The starting design was a 67-residue minibinder that laid two helices against a mostly helical surface of its target, a bacterial serine-tRNA synthetase type 1 N-terminal domain-containing protein.

Target sequence: MGLLQRLKDDLRTGIATLRLGTVHAAGRALEETELLRMRLEARKLDQQLSDLYKDIGERAVDMKERGETAEHILHDPEVGRLVREVQALKESRKKLEAEMDEIRNEQ

Starting binder: SSLSGLSPSERRRAAAIAAAPFREVLNELLEDIEEVEARGDSPQNREALADYRDTERRLRRRLRGLA

Co-folded model of the target and the binder:
């Protein structure tokens, strides 16, 4: 137990000396990759939004072709559900953008 | 040991530590590329793939610079 802990401490001391030159690079790598992950997530949210807009449009066109009025289309329960999903995703997208801006301003 | 020098094995270890986050994100990006490719051809998907492939090139360049 004591010998193993001492070996770990000696290795950490050697790694700490080695890491003085790499600590800055590792920190930049973590920040850069975190921002990149957030950008990839934002693109996924944008794809989901695009799909929802398409679904709303397809349903609205189908309803219009059946002779539904614009008022009936806007009050359709499924259109309402899809619109609420859009609103939730837009809020998530906005929060994600704010988080990315916070990381960019941490210097 | 010398305060100014790193052995070749120490430099390789340092490079590996710095590279790990980039490799993790590269793997995630490759999965995302597969998902977009599976959705089929569209103007939106072509634009996304172009951005993803540019990002992939940048990540691979960063990894080569750390090697």
């Amino acid at each position: 137990m004591g010998l193993l802990q001492r070996l770990k401490d000696d290795l950490r001391t050697g790694i700490a000396t080695l890491r003085l030159g790499t600590v800055h690079a590792a920190g930049r790598a973590l920040e850069e990759t975190e921002l990149l992950r957030m950008r990839l997530e934002a693109r996924k949210l944008d794809q989901q939004l695009s799909d929802l807009y398409k679904d709303i449009g397809e349903r609205a066109v189908d309803m219009k072709e059946r002779g539904e009025t614009a008022e009936h289309i806007l009050h359709d329960p499924e259109v309402g559900r899809l619109v609420r999903e859009v609103q939730a995703l837009k809020e998530s997208r906005k929060k994600l953008e704010a988080e990315m801006d916070e990381i960019r301003n941490e210097q | 040991s010398s305060l100014s020098g790193l052995s070749p094995s120490e430099r390789r270890r340092a490079a590996a530590i710095a590279a790990a986050p980039f490799r993790e994100v590269l793997n995630e990006l490759l999965e995302d590329i597969e998902e977009v490719e599976a959705r089929g051809d569209s103007p939106q998907n072509r634009e996304a793939l172009a951005d993803y492939r540019d990002t992939e090139r940048r990540l691979r360049r960063r990894l080569r610079g750390l090697a």

All structures and binding effects described here were computed, not measured.

On binder helix 1, P21, F22, V25 and L29 covered the target from A29 to L40, while T55 and L59 on helix 2 met target L36. Salt bridges surrounded this core, joining binder E24 and E28 to target R37, and binder D32, R39, D51 and R62 to target K44, D51, R43 and E32, respectively. Each mutant was built on the template, meaning the best design so far.

## Mutant 1

R39->F was predicted to bind more weakly and was dropped. Binder R39, on helix 1, had paired with target D51. Phenylalanine cannot form that salt bridge, which may explain why the mutant could not be placed reliably.

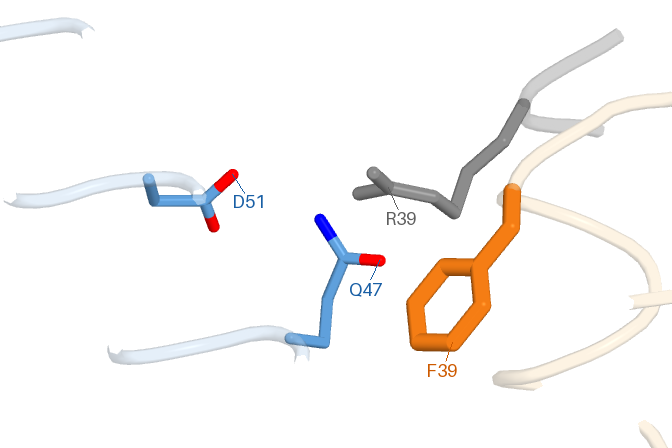
R39->F near target Q47 and D51, with the old side chain gray, the new one orange and target residues blue. These views use one predicted model apiece and draw its polar contacts as dashes; the text follows the consensus of the predictions, so the two can differ.

## Mutant 2

L6->I/R13->Q/L59->Y/R62->Y gave a predicted loss, leaving the template unchanged. Binder L6 had touched target L18, and R13 had no stable partner. Tyrosines on helix 2 may have crowded target L36 and cost the salt bridge to target E32, but the new binding mode was uncertain.

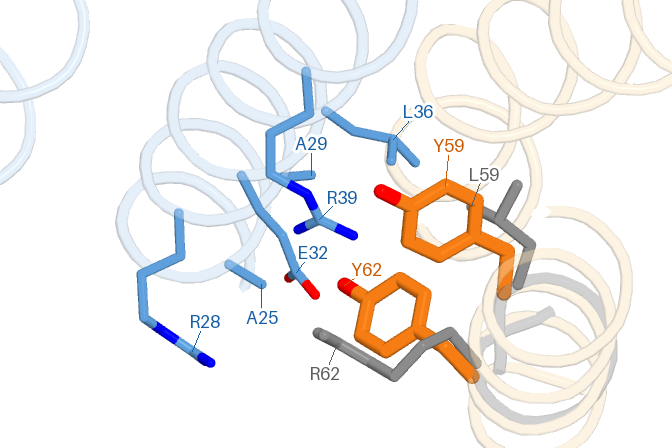
L59->Y/R62->Y overlaid on the earlier pose, near target A29, E32 and L36.

## Mutant 3

A14->E was expected to enhance affinity and became the template. Alanine on helix 1 had only grazed T22 in a target loop, whereas glutamate lay against it and formed a hydrogen bond. Its longer reach to the threonine probably explained the gain. Elsewhere, binder L6 picked up target R19, and binder P21 lost target T33.

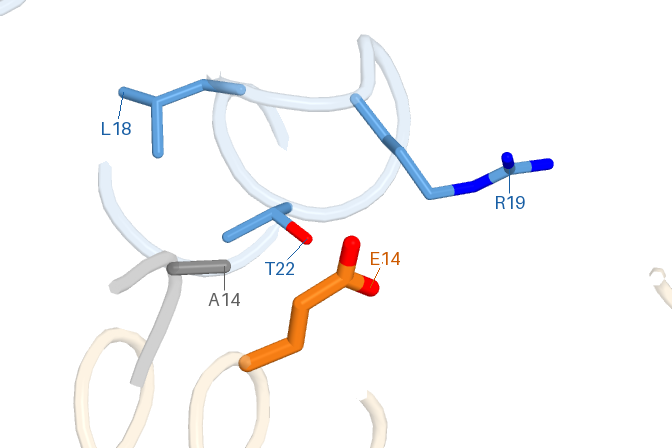
A14->E beside target L18, R19 and T22.

## Mutant 4

Predicted binding was far weaker for E14->A/E24->Q/L29->V/R62->I, which was discarded. It removed the new hydrogen bond to target T22 and the charges paired with target R37 and E32, and shortened the side chain against target L40. No dependable structure emerged, and no single mutation could be blamed.

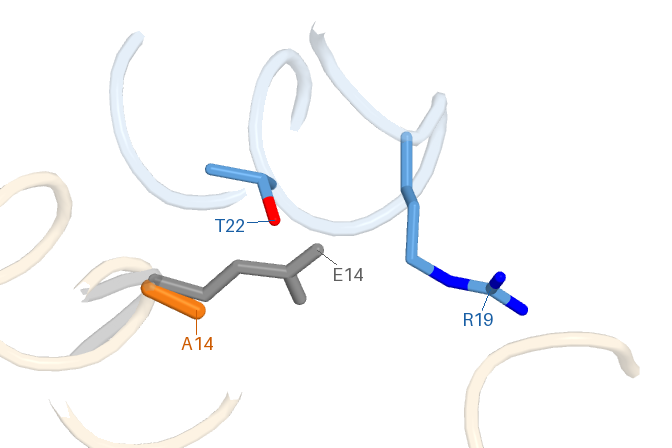
E14->A overlaid on the earlier pose, near target R19 and T22.

## Mutant 5

E14->L/E24->P/N45->Q/Y52->F brought a large predicted loss and was not kept. Leucine cannot hydrogen-bond to target T22, and proline, besides giving up the bridge to target R37, may have distorted helix 1. The changes facing target Q47, L40 and R43 were chemically milder, though the uncertain pose left their effects unknown.

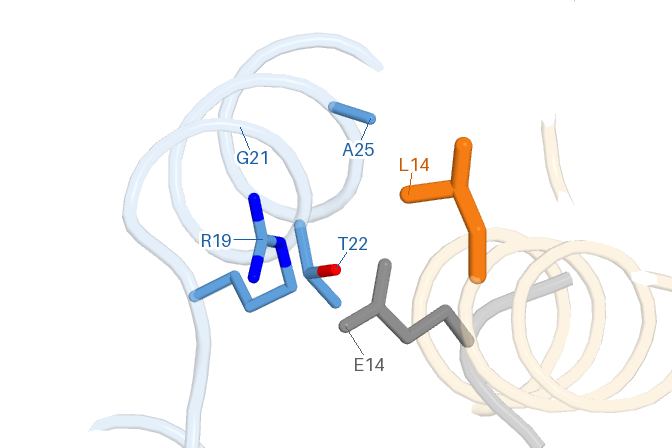
E14->L overlaid on the earlier pose, near target R19, T22 and A25.

## Mutant 6

R58->Q was predicted to bind more tightly and was carried forward. Neither side chain at this helix 2 position held a steady contact with the target, so the contacts did not explain the gain.

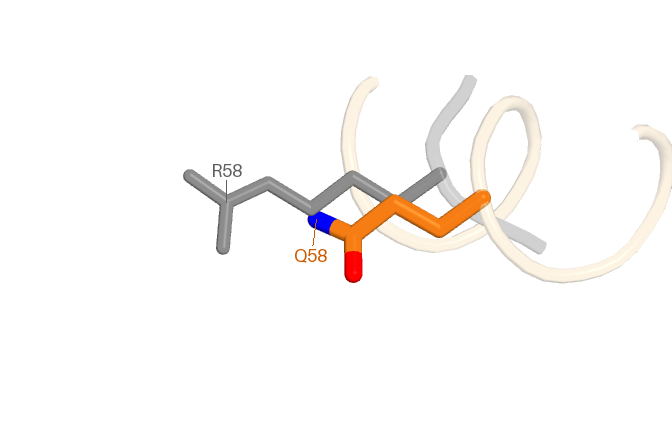
R58->Q, with no target residue close enough to draw.

## Mutant 7

A18->S/P21->V/F22->Y/R62->A was expected to reduce affinity sharply, so the template stood. Binder A18, P21 and F22 had faced the target stretch from A25 to T33, and R62 had paired with target E32. New hydroxyls may have suited this alanine-rich surface poorly, and alanine offered little in place of the salt bridge, but the modelled complex was too uncertain to tell.

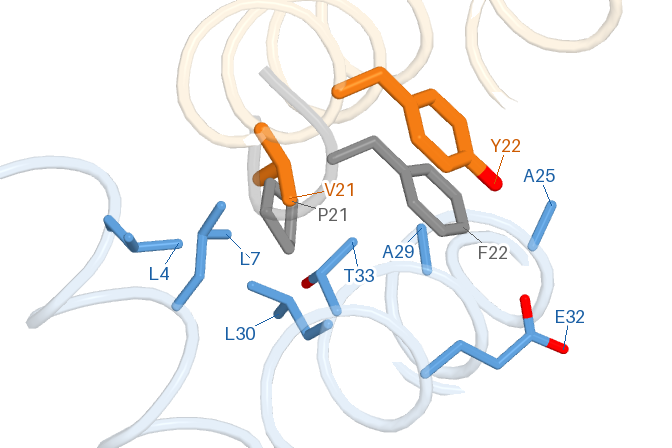
P21->V/F22->Y near target A29, L30, E32 and T33.

## Mutant 8

S4->G/F22->A/R62->I produced a predicted gain and became the template. Binder I62 traded the salt bridge for packing against target A29 and E32. Binder A22 kept only a light touch on target T33, and position 4 remained without a partner.

The binder shifted, loosening some helix 1 contacts while helix 2 gained others: its D54 and R61 bridged to target R39 and E32, and its Q58 met target L36. Removing the bulky ring may have let the helices settle differently, although no mutation was tested alone. R62->I had also appeared in mutant 4, a reminder that a losing combination does not condemn each member.

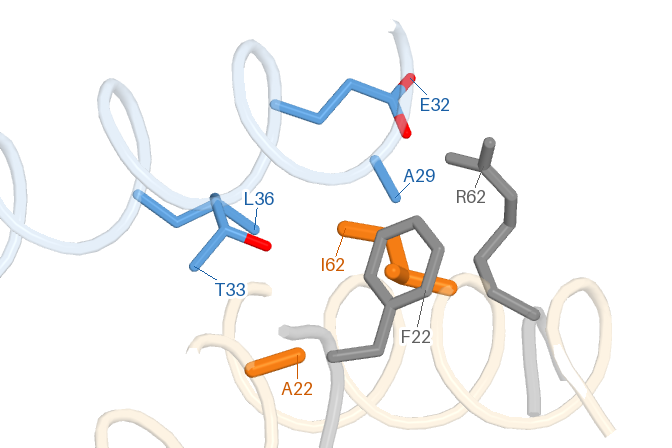
R62->I/F22->A near target A29, E32, T33 and L36.

## Mutant 9

S1->H left predicted binding about the same and was not adopted. Neither residue at the binder's N-terminus engaged the target steadily, consistent with a position that mattered little.

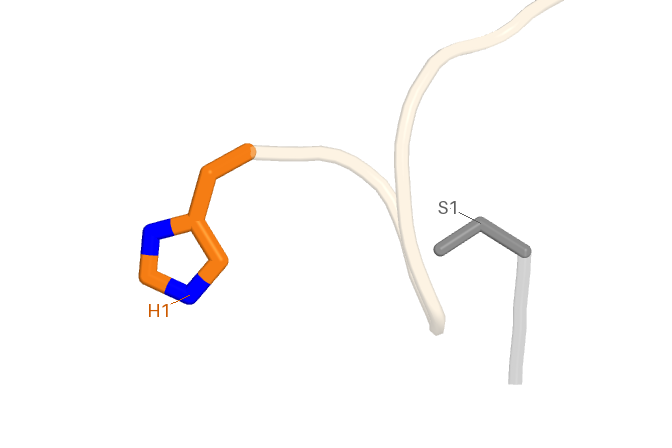
S1->H, with the old binder overlaid on the new pose and no target residue near enough to draw.

## Mutant 10

A18->Y/E47->K/Q58->R was predicted to bind far more weakly and was set aside. Binder Y18 reached target A26 and L30, but binder P21 lost its contact with that leucine, and K47 gave up a marginal contact with target R43. Binder R58 still touched target L36 while bringing a positive charge near target R39. Repulsion there was a plausible contributor, in keeping with the preference for glutamine in mutant 6.

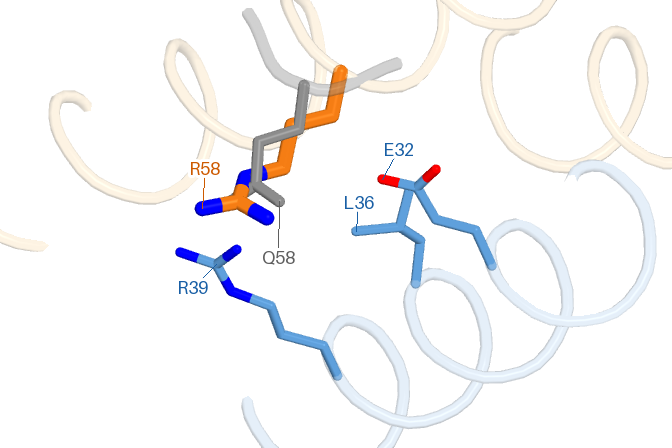
Q58->R near target E32, L36 and R39.

## Mutant 11

A large predicted loss followed E47->D/L59->R/L66->A, and the template was retained. Binder E47 had only brushed target R43, whereas L59 and L66 had rested against target L36 and A29. Replacing one leucine with a charge and trimming the other probably eroded helix 2's hydrophobic face, though no reliable pose was available to confirm it.

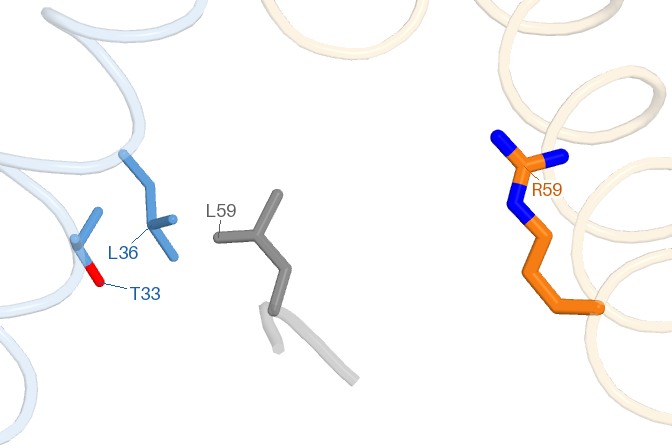
L59->R overlaid on the earlier pose, near target T33 and L36.

## Mutant 12

A22->E was expected to reduce affinity greatly and was rejected. Alanine had made only slight contact with target T33, yet with glutamate the binder found no convincing placement. Since the larger phenylalanine had fitted in earlier templates, the cost of burying a charge seemed a likelier cause than size alone.

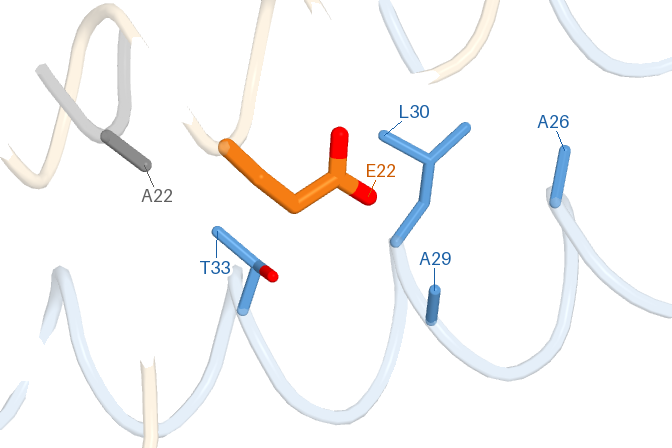
A22->E near target A26, A29, L30 and T33.

## Mutant 13

Predicted binding was stronger with G5->S/A48->D, which became the template. Where alanine had scarcely reached target R43, binder D48 formed a salt bridge to it and a hydrogen bond to target Q47. Binder S5, in the N-terminal loop, just grazed target T22. The pose shifted, letting binder Y52 also hydrogen-bond to target Q47 and binder A18 settle against target A26. The polar network may have helped, but the two mutations were not separated.

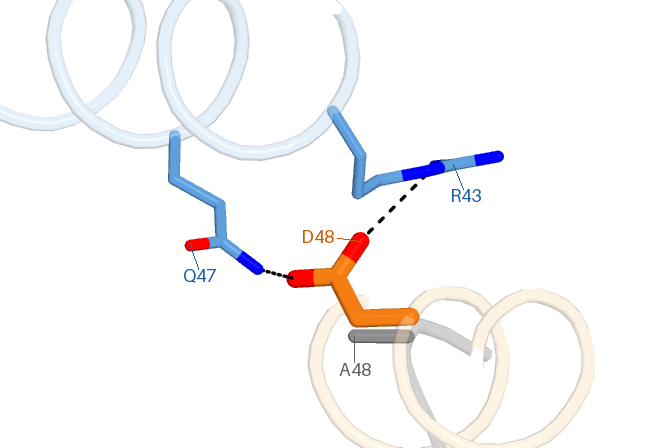
A48->D beside target R43 and Q47, with the old binder overlaid on the new pose.

## Mutant 14

D32->Y/D48->A/Y52->L/T55->I was predicted to bind more tightly and took over as template. Binder Y32 gave up a salt bridge to target K44 and lay across both that lysine and target L40. Binder A48 and L52 rested against target R43, with the bridge from position 48 and both hydrogen bonds to target Q47 gone. Binder I55 kept target L36 and replaced a hydrogen bond to target R39 with packing.

Together these mutations exchanged polar bonds for nonpolar contact. Arginine and lysine have long hydrocarbon stems, and covering them may have been worth more than bonds that compete with water.

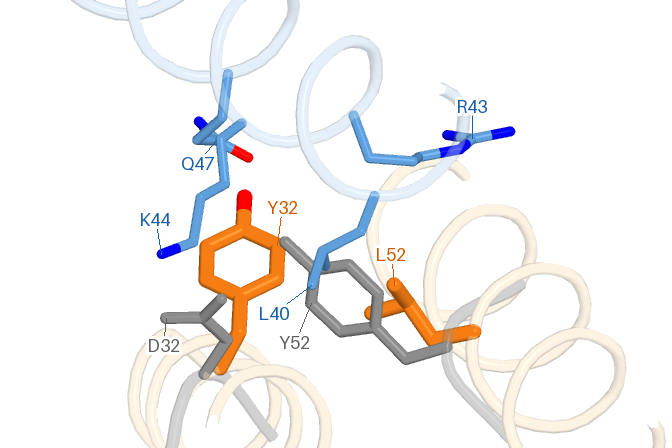
D32->Y/Y52->L near target L40, R43, K44 and Q47.

## Mutant 15

For E28->L/D51->W/I55->Y, predicted binding was much weaker, and the template stayed. Binder E28 had bridged to target K44, and binder D51 to target R39 and R43. Both acids were removed, and two large rings may have crowded the area around target L36 and R39, where I55 had fitted. The resulting arrangement could not be established.

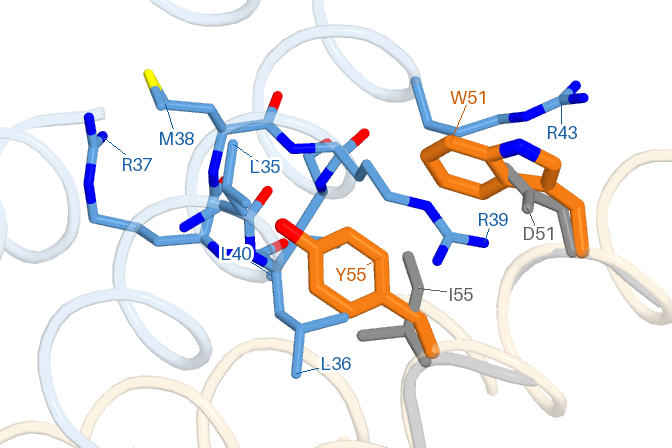
I55->Y/D51->W overlaid on the earlier pose, near target L36, R39, L40 and R43.

## Mutant 16

P8->S/L29->V made no appreciable difference to predicted affinity and was not carried forward. Binder position 8 had no regular partner either way, and V29 preserved leucine's contact with target L40. A smaller hydrophobic residue apparently sufficed in this template.

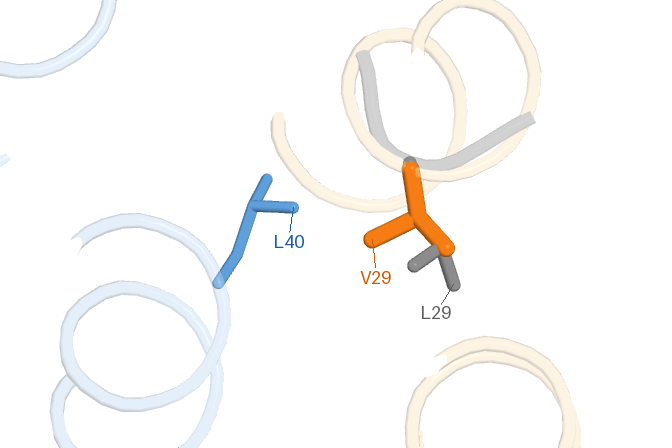
L29->V beside target L40.

## Mutant 17

R61->E was predicted to bind about as well as the template, which remained in place. Reversing the charge removed the salt bridge to target E32 and added no new contact. That pair apparently contributed little, as is common for salt bridges exposed to water.

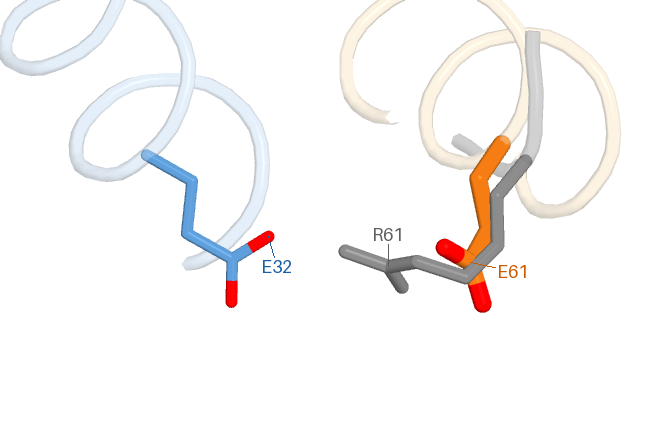
R61->E near target E32.

## The final design

Mutant 14 was the best design overall, with a confidently modelled interface and far stronger predicted binding than the start. It carried S4->G/G5->S/A14->E/F22->A/D32->Y/Y52->L/T55->I/R58->Q/R62->I.

Final binder: SSLGSLSPSERRREAAIAAAPAREVLNELLEYIEEVEARGDSPQNREALADLRDIERQLRRILRGLA

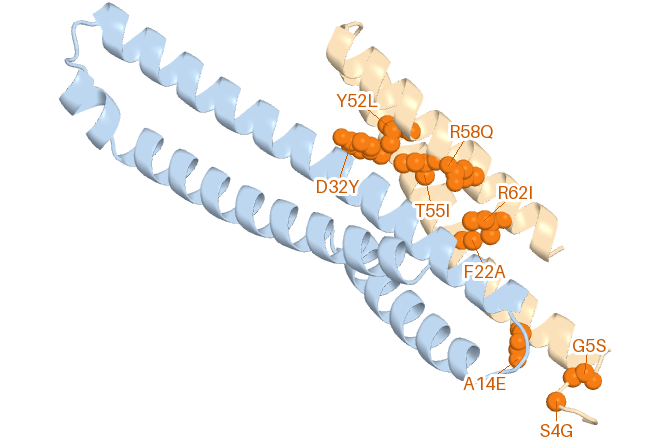
The final complex, with the target pale blue, the binder pale orange and side chains that differ from the start as orange spheres.

The predictions favored a continuous nonpolar face along the target helix: binder I62 and L66 at target A29, I55 and L59 at target L36, leucine or valine at position 29 against target L40, and V25, L52 and Y32 against target R37, R43 and K44. Around it, the best design kept acids at binder positions 28, 51 and 54 for the target's basic residues. Single mutations gave the clearest guidance, favoring binder E14 and Q58, and binder R39 opposite target D51.

The clearest things to avoid were an acid at binder position 22, where the best design had alanine, and phenylalanine in place of binder R39. Less directly, combined mutations argued against proline at binder position 24, arginine or tyrosine at 59, and large rings at 51 and 55. Overall, the predictions favored well-fitted hydrophobic side chains at the centre, with complementary charges at selected sites around them.